# A minibinder against a flavodoxin domain from Eggerthia catenaformis

The surface covered by this 80-residue binder belongs to a flavodoxin domain-containing protein from Eggerthia catenaformis. It spans a loop, an adjoining strand and a helical face near the C-terminus, with charged side chains scattered among hydrophobic ones.

Target sequence, possibly one domain of the protein: MNIAVVCSSKNKLTLQLADELARYGKTHVIEINEYDFNQKTDLLILGFSSLPQEKKIIKSFISKLSRAHVSNFALFSTYHMNDRRMQDIISYAIKKDLPLMREQCCCKLPLFSKKLPDDIKQLSRCYIDDMITICEHYY

Starting binder: MANEPLTKKSRKKLYRIFLEILEKAGAKNPKKIAKKVLKKASPDGPLYYNVMQYARLIMVRKYGVSPELPAAVYFADNYA

Folding the sequences together gives this model.
Amino acid sequence: MNIAVVCSSKNKLTLQLADELARYGKTHVIEINEYDFNQKTDLLILGFSSLPQEKKIIKSFISKLSRAHVSNFALFSTYHMNDRRMQDIISYAIKKDLPLMREQCCCKLPLFSKKLPDDIKQLSRCYIDDMITICEHYY
Amino acid sequence: MANEPLTKKSRKKLYRIFLEILEKAGAKNPKKIAKKVLKKASPDGPLYYNVMQYARLIMVRKYGVSPELPAAVYFADNYA
């Protein structure tokens, strides 16, 4: 199974979370501007934070995706107060008729933490394991 | 509907799932523990799947539940 982990964020903790997912998916984080839209991807995981500048970047990226080259589309997010970004992006992906997975990884971060908490690392590992299991055994 | 915000209905479903996991794990007070897990895993406005994920972590770390059991119950309930 070809897994791609793409991250739109320059936020340090969000990138650390993307690295955690990518490592357990036996791949590496792809910067959002470096993703190859011409290659087929079995599971594409897009990660983002709530930073305002990411909104347009995320939506532009999603607008270029299609079922022709992405079999399964999954999302993870980081946030401090609320995860409205995730709900907006889910709605947009549905509008674009993308093969959006039913599950998202929504990770609430401490306001002033400089390190990714161990609990959040464990949640991300469980998430990638669940997504792989669903793609291989239930789809 | 896959990862909806918590509602009264979805909280009851999560309670039943947690109870099933804890009963299968042989927990001594599964009803009491299921209530505590639901309360701890449902802080400010998380989505249904995310509450399940946090609950998995709590049950494994605090109550000695096997890591594979919550996943198996989730898949049986949502994909079987």

Every structure here was computed, and the binding outcomes were judged from those modelled interfaces rather than measured.

At the start, binder helix 3 lay across the target's C106 and the stretch from D119 to D130, while helix 4 reached R102, E103 and the region around I134 and Y138. Each trial mutated the parent, meaning the best design up to that point. Both chains have a Y79, so I specify which is meant.

## Trial 1: Y49L and Q53I

Y49L and Q53I, both in helix 3, were together predicted to be very damaging. Y49 had rested against the target's E103 and Y127 and hydrogen-bonded to D130, while Q53 only grazed the helical face. The variant could not be placed with confidence. Leucine lacks the hydroxyl that suits an aspartate, a plausible cost, though either mutation could have been responsible.

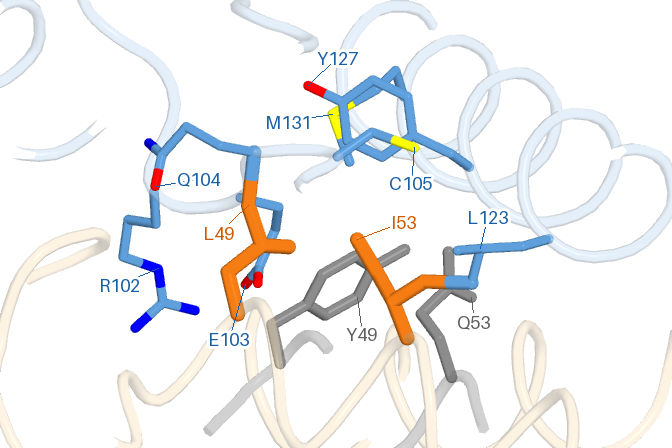
Y49L and Q53I near target E103, L123 and Y127, with old side chains gray, new ones orange and target residues blue. The close-ups each come from a single predicted structure, whose polar contacts are dashed; the text goes by what most predictions agree on, which may be fewer bonds.

## Trial 2: R56L and Y74G

With R56L in helix 3 and Y74G in helix 4, the binder was predicted to bind far more weakly. R56 had lain against the target's C126 and formed a salt bridge with D130; Y74 had touched and hydrogen-bonded to E103. No reliable pose emerged. Each mutation removed a partner for a target carboxylate, and their effects could not be separated.

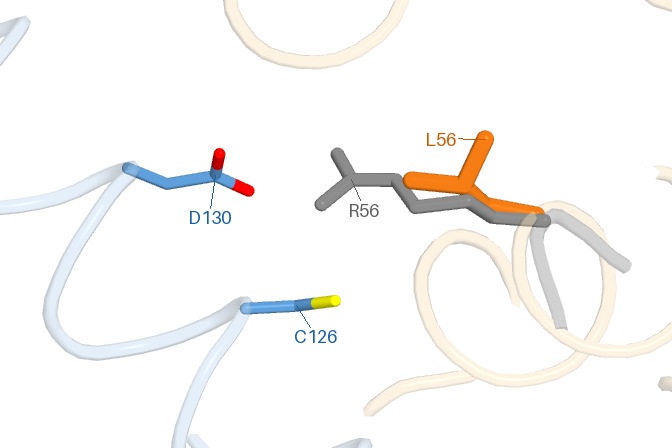
R56L beside target C126 and D130, with the variant overlaid on the parent's pose.

## Trial 3: Y54L

The predicted effect of Y54L, in helix 3, was strongly negative. The tyrosine had leaned on the target's L123, and with leucine the binder's placement became uncertain. Leucine would ordinarily suit such a hydrophobic neighbour, so that contact did not explain the result.

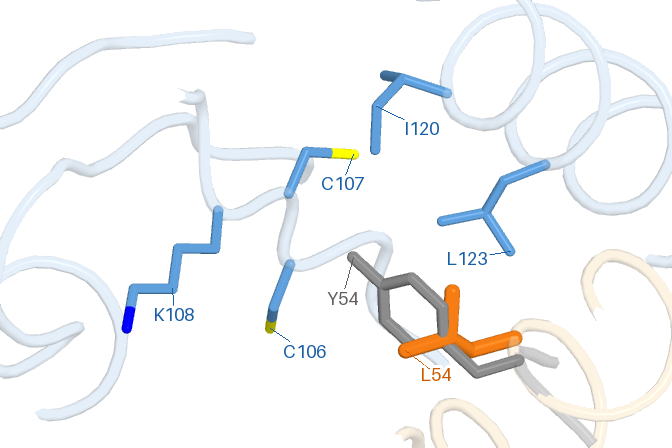
Y54L among target C106, K108, I120 and L123.

## Trial 4: N50F and A55G

Combining N50F and A55G in helix 3 was predicted to be very harmful. N50 had sat against the target's C106, whereas A55 had no consistent contact. The model offered no dependable complex. A phenyl ring may have crowded the target's strand, or glycine may have loosened the helix.

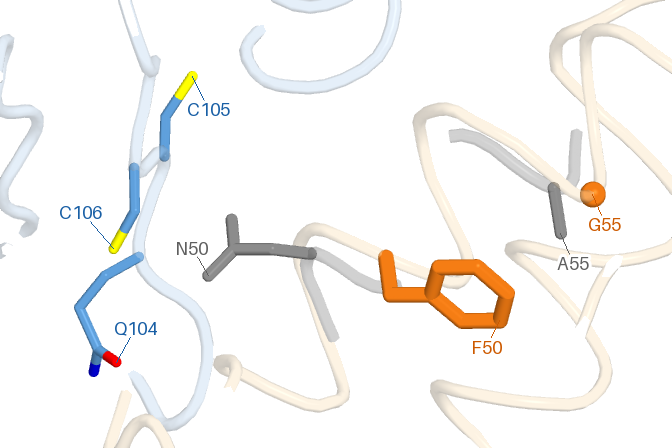
N50F and A55G, with the variant superposed on the parent's pose near target Q104, C105 and C106.

## Trial 5: I33T

I33T, in helix 2, was predicted to be helpful and was carried forward. Neither isoleucine nor threonine made steady contact with the target, and elsewhere the salt bridge from binder D44 to target K108 disappeared. The contacts did not account for the gain, although they suggested that this bridge was dispensable.

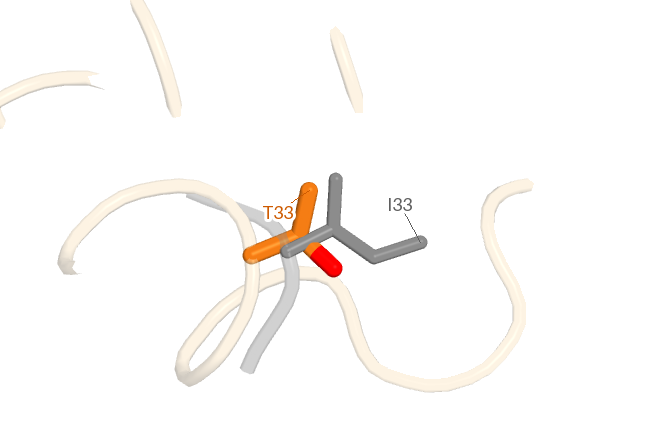
I33T, with no target residue close enough to be drawn.

## Trial 6: D44E and R56G

The loop mutation D44E, paired with R56G, gave a design predicted to bind much more weakly. In the new parent, the backbone of D44 hydrogen-bonded to the target's Y79, and R56 still engaged C126 and D130. The variant had no trustworthy pose. Glutamate kept the charge at 44, while glycine removed both charge and packing at 56, making R56G the likelier culprit without proving it.

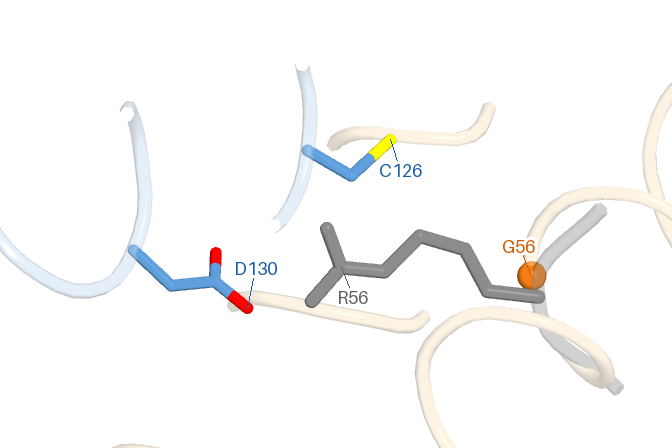
R56G near target C126 and D130, with the variant laid onto the parent's pose.

## Trial 7: N50I and Y79W

For N50I in helix 3 with Y79W in helix 4, the predicted effect was sharply negative. N50 had touched the target's C106 and hydrogen-bonded to the backbone of Q104. Binder Y79 had nestled among R102, E103, I134, Y138 and Y139, hydrogen-bonding to E103. The variant could not be docked convincingly. Isoleucine has no polar group, and tryptophan is bulkier than tyrosine and lacks its hydroxyl, so either might have fitted poorly.

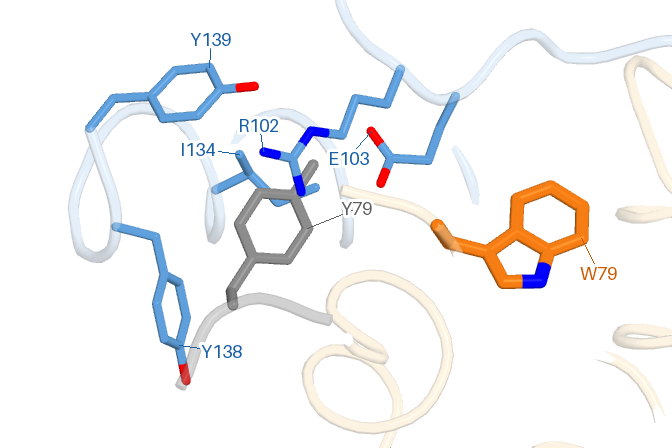
Y79W among target R102, E103, I134, Y138 and Y139, with the variant overlaid on the parent's pose.

## Trial 8: F75P

F75P, in helix 4, was predicted to be severely damaging. The phenyl ring had covered the target's D130, T133, I134 and Y138, and without it the pose was unresolved. Proline probably cost that largely hydrophobic packing and may also have distorted the helix, since it has no backbone NH to donate.

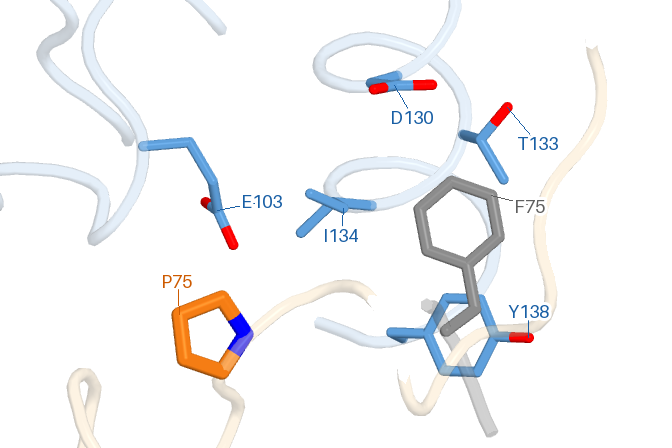
F75P near target D130, T133, I134 and Y138, with the variant superposed on the parent's pose.

## Trial 9: M52F and R61K

With M52F and R61K in helix 3, the binder was predicted to bind more tightly, and this design became the parent. M52 had made no steady contact, and F52 merely brushed the target's D130. K61 kept the arginine's packing and salt bridge with D119 but gave up its hydrogen bond to Q122. Meanwhile binder Y49 gained contact with target Q104, and binder Q53 with L123. The helix may have seated better, though neither mutation could be credited alone.

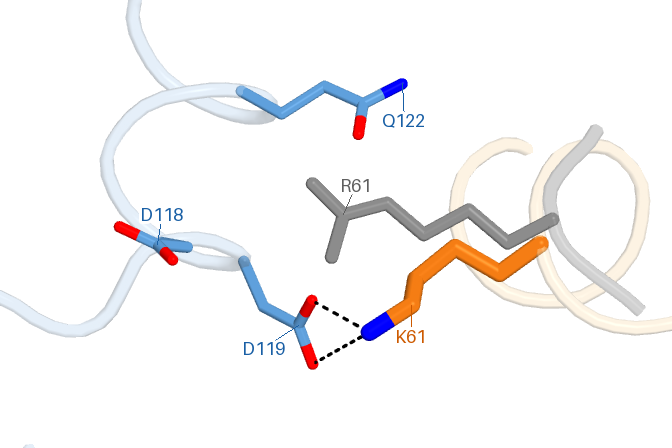
R61K beside target D118, D119 and Q122.

## Trial 10: L47Y

L47Y, in the loop before helix 3, was predicted to be tolerated, with no clear gain, and was not kept. Tyrosine preserved the leucine's contact with the target's C106 and reached D83 and Q87, packing and hydrogen-bonding with both. Binder N3 also gained contact with Q104. However, Y49 lost its contact with Q104, and Y54 lost a hydrogen bond to the backbone of target K108. The gains and losses may have cancelled.

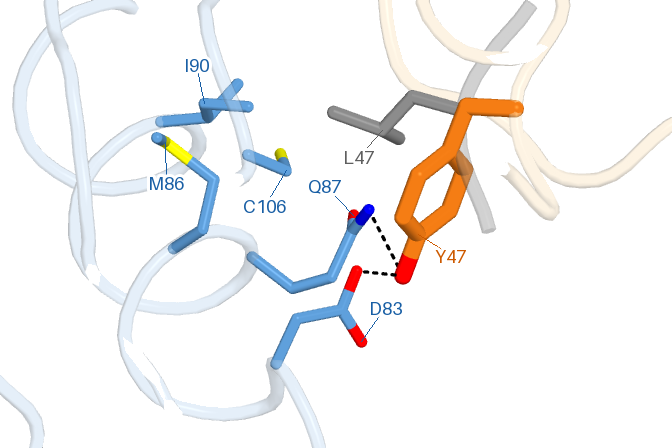
L47Y near target D83, Q87 and C106.

## Trial 11: A2F and N78E

A2F near the N-terminus and N78E in helix 4 were jointly predicted to be highly harmful. F2 lay against the target's R102 as alanine had, but E78 lost the backbone hydrogen bond that N78 had made to it. Also gone were the main-chain hydrogen bond between binder N3 and R102, the K61 salt bridge to D119 and the packing of F75 on D130. New contacts from binder L69 to D130 and I134, and from Y74 to I134, apparently did not compensate. Both mutations bordered R102, and either could have unsettled the fit there.

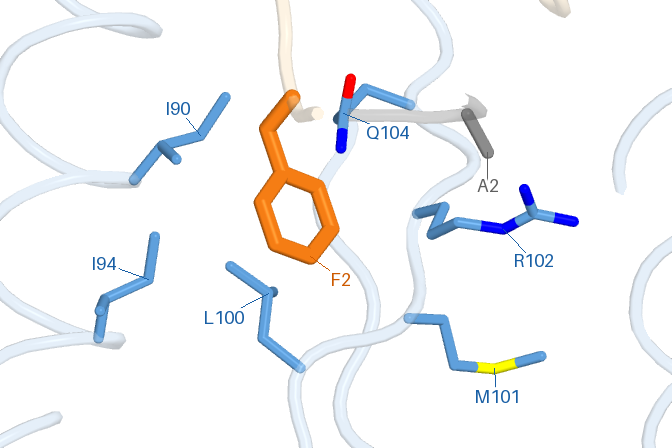
A2F near target M101, R102 and Q104, with the parent binder laid onto the new pose.

## Trial 12: L47P and Y54L

A design carrying L47P and Y54L was predicted to bind far more weakly. L47 had touched the target's C106, and in this parent Y54 hydrogen-bonded to the backbone of C106 and K108 besides resting on L123. No credible pose was found. Leucine cannot make those side-chain hydrogen bonds, and Y54L alone had been damaging in trial 3, so little could be inferred about the proline.

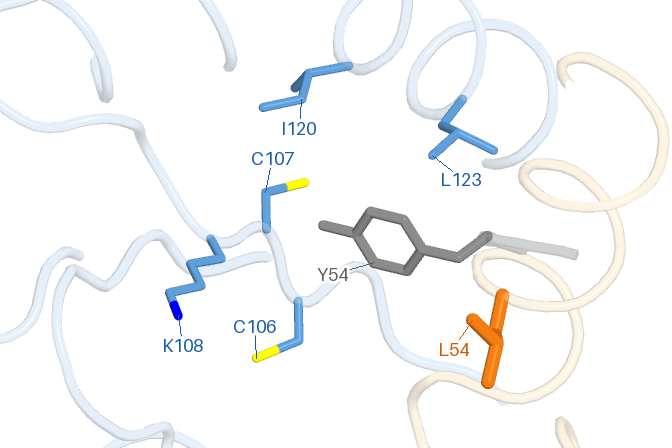
Y54L next to target C106, C107, K108 and L123.

## Trial 13: P5L

P5L, in the N-terminal loop, was predicted to be harmless but no improvement, so the parent stayed. Proline and leucine alike only skimmed the target's Q87, probably too lightly for the exchange to matter.

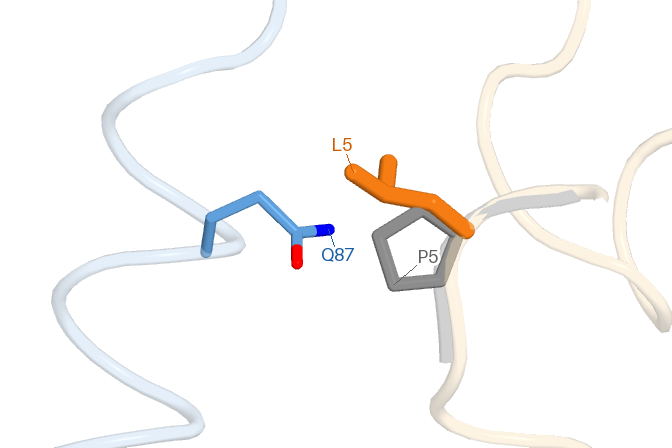
P5L beside target Q87.

## Trial 14: N50Q and Y54N

Together, N50Q and Y54N were predicted to be advantageous, and both were carried forward. The longer Q50 kept the contact with target C106 and added a hydrogen bond to the target's Y79. N54 gave up the tyrosine's hydrogen bonds to the C106 and K108 backbone and only grazed L123. The main-chain bond from N3 to R102 and the Y49 contact with Q104 were lost too.

The new bond from Q50 may have helped, but neither mutation was tested alone. Tyrosine was evidently not essential at 54 in this setting. Perhaps the position preferred a polar group to leucine, or perhaps Q50 made up for the loss.

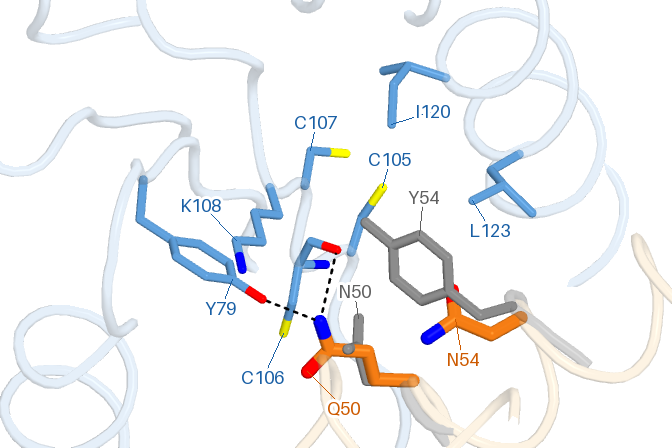
N50Q and Y54N near target Y79, C106, K108 and L123.

## Trial 15: Y79I

Y79I, in binder helix 4, had a large negative predicted effect. Isoleucine held none of the tyrosine's contacts with target R102, E103, I134, Y138 and Y139, and the pose shifted. Binder N3 lost its hold on M101 and R102, and Q50 its bond to the target's Y79. New contacts from binder S66 to Q122, L69 to D130 and Y74 to I134 did not rescue the design. The tyrosine seemed to anchor this end of the binder, probably through both its shape and its hydroxyl.

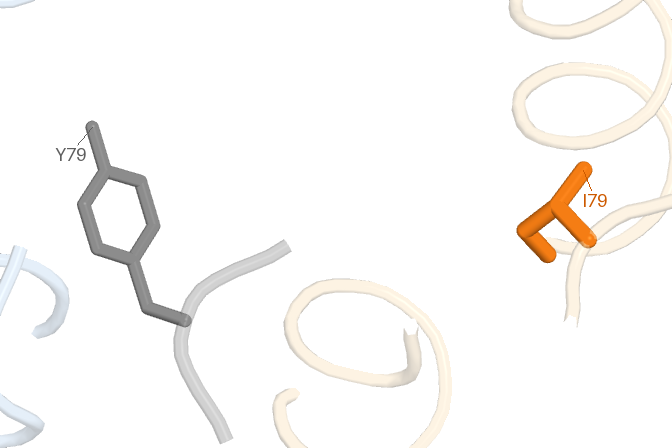
Y79I, with the parent binder laid onto the new pose and no target residue near enough to be drawn.

## Trial 16: P70A

P70A, in helix 4, was predicted to be neutral and was not retained. Neither residue made steady contact with the target, and the proline's rigidity appeared unnecessary.

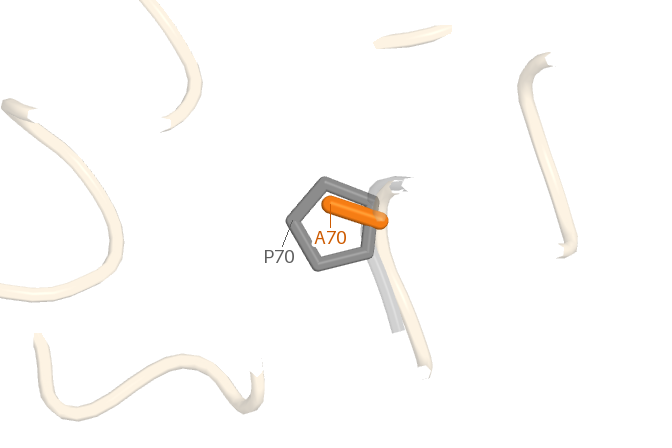
P70A, with no target residue close enough to show.

## Trial 17: D77Y

Predicted binding was essentially unchanged by D77Y, also in helix 4, and the parent was kept. Neither side chain engaged the target consistently, which probably explained why such different chemistry was tolerated.

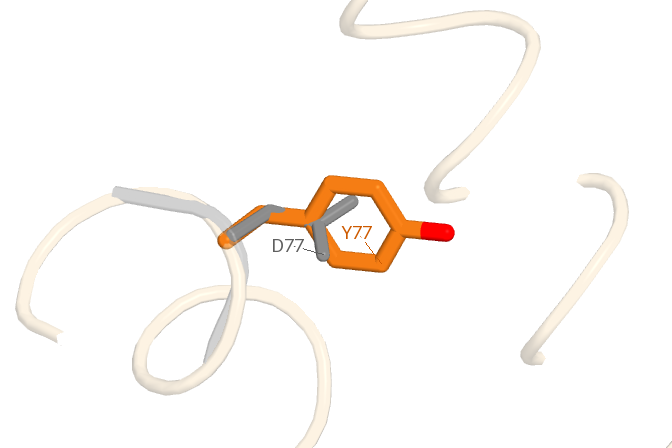
D77Y, with no target residue within drawing distance.

## Trial 18: R56M

R56M was predicted to be very damaging. Arginine had packed against the target's C126 and paired with D130, and with methionine the complex could not be modelled confidently. Methionine is long and flexible but uncharged, so this single mutation pointed to the salt bridge, consistent with the earlier variants carrying leucine or glycine here.

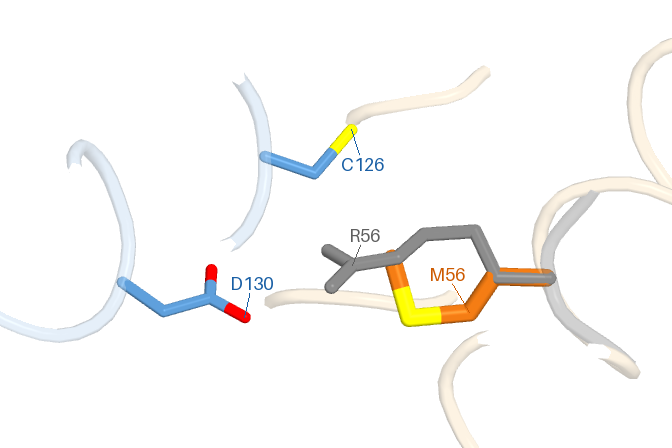
R56M beside target C126 and D130, with the variant overlaid on the parent's pose.

## The resulting design

The best design came from trial 14 and carried I33T, N50Q, M52F, Y54N and R61K. It was predicted to bind far more tightly than the starting binder, with a confidently modelled interface.

Final binder: MANEPLTKKSRKKLYRIFLEILEKAGAKNPKKTAKKVLKKASPDGPLYYQVFQNARLIMVKKYGVSPELPAAVYFADNYA

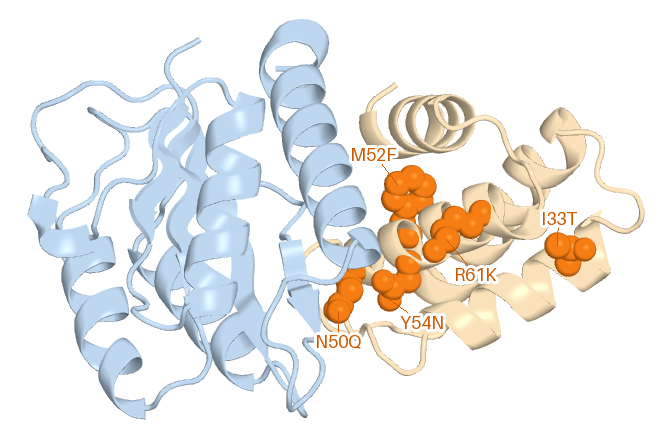
The whole final complex, with the target pale blue, the binder pale orange and side chains that differ from the start as orange spheres.

## What this target wants from a binder

The predictions most clearly favored three binder residues, each tested by a single mutation. Arginine at 56 supplied a positive charge for target D130. Phenylalanine at 75 covered the patch around I134 and Y138, though only proline was tried against it. Tyrosine at 79 fitted among R102, I134, Y138 and Y139 while hydrogen-bonding to E103.

Paired mutations gave less certain support for tyrosines at binder positions 49 and 74, partnering D130 and E103, and for a polar amide at 50 beside C106. The best model combined Q50 with N54, kept a positive residue at 61 for D119, and placed L57 against Q122 and L123. Binder A2, N3 and N78 gathered around target R102. Positions 5, 47, 70 and 77 each tolerated a substitution without predicted benefit.

The predictions argued against an uncharged residue at 56, leucine at 54, proline at 75 and isoleucine at 79, and more tentatively against hydrophobic residues at 50. Overall, they favored keeping polar partners for the target's carboxylates and aromatic rings against its C-terminal patch.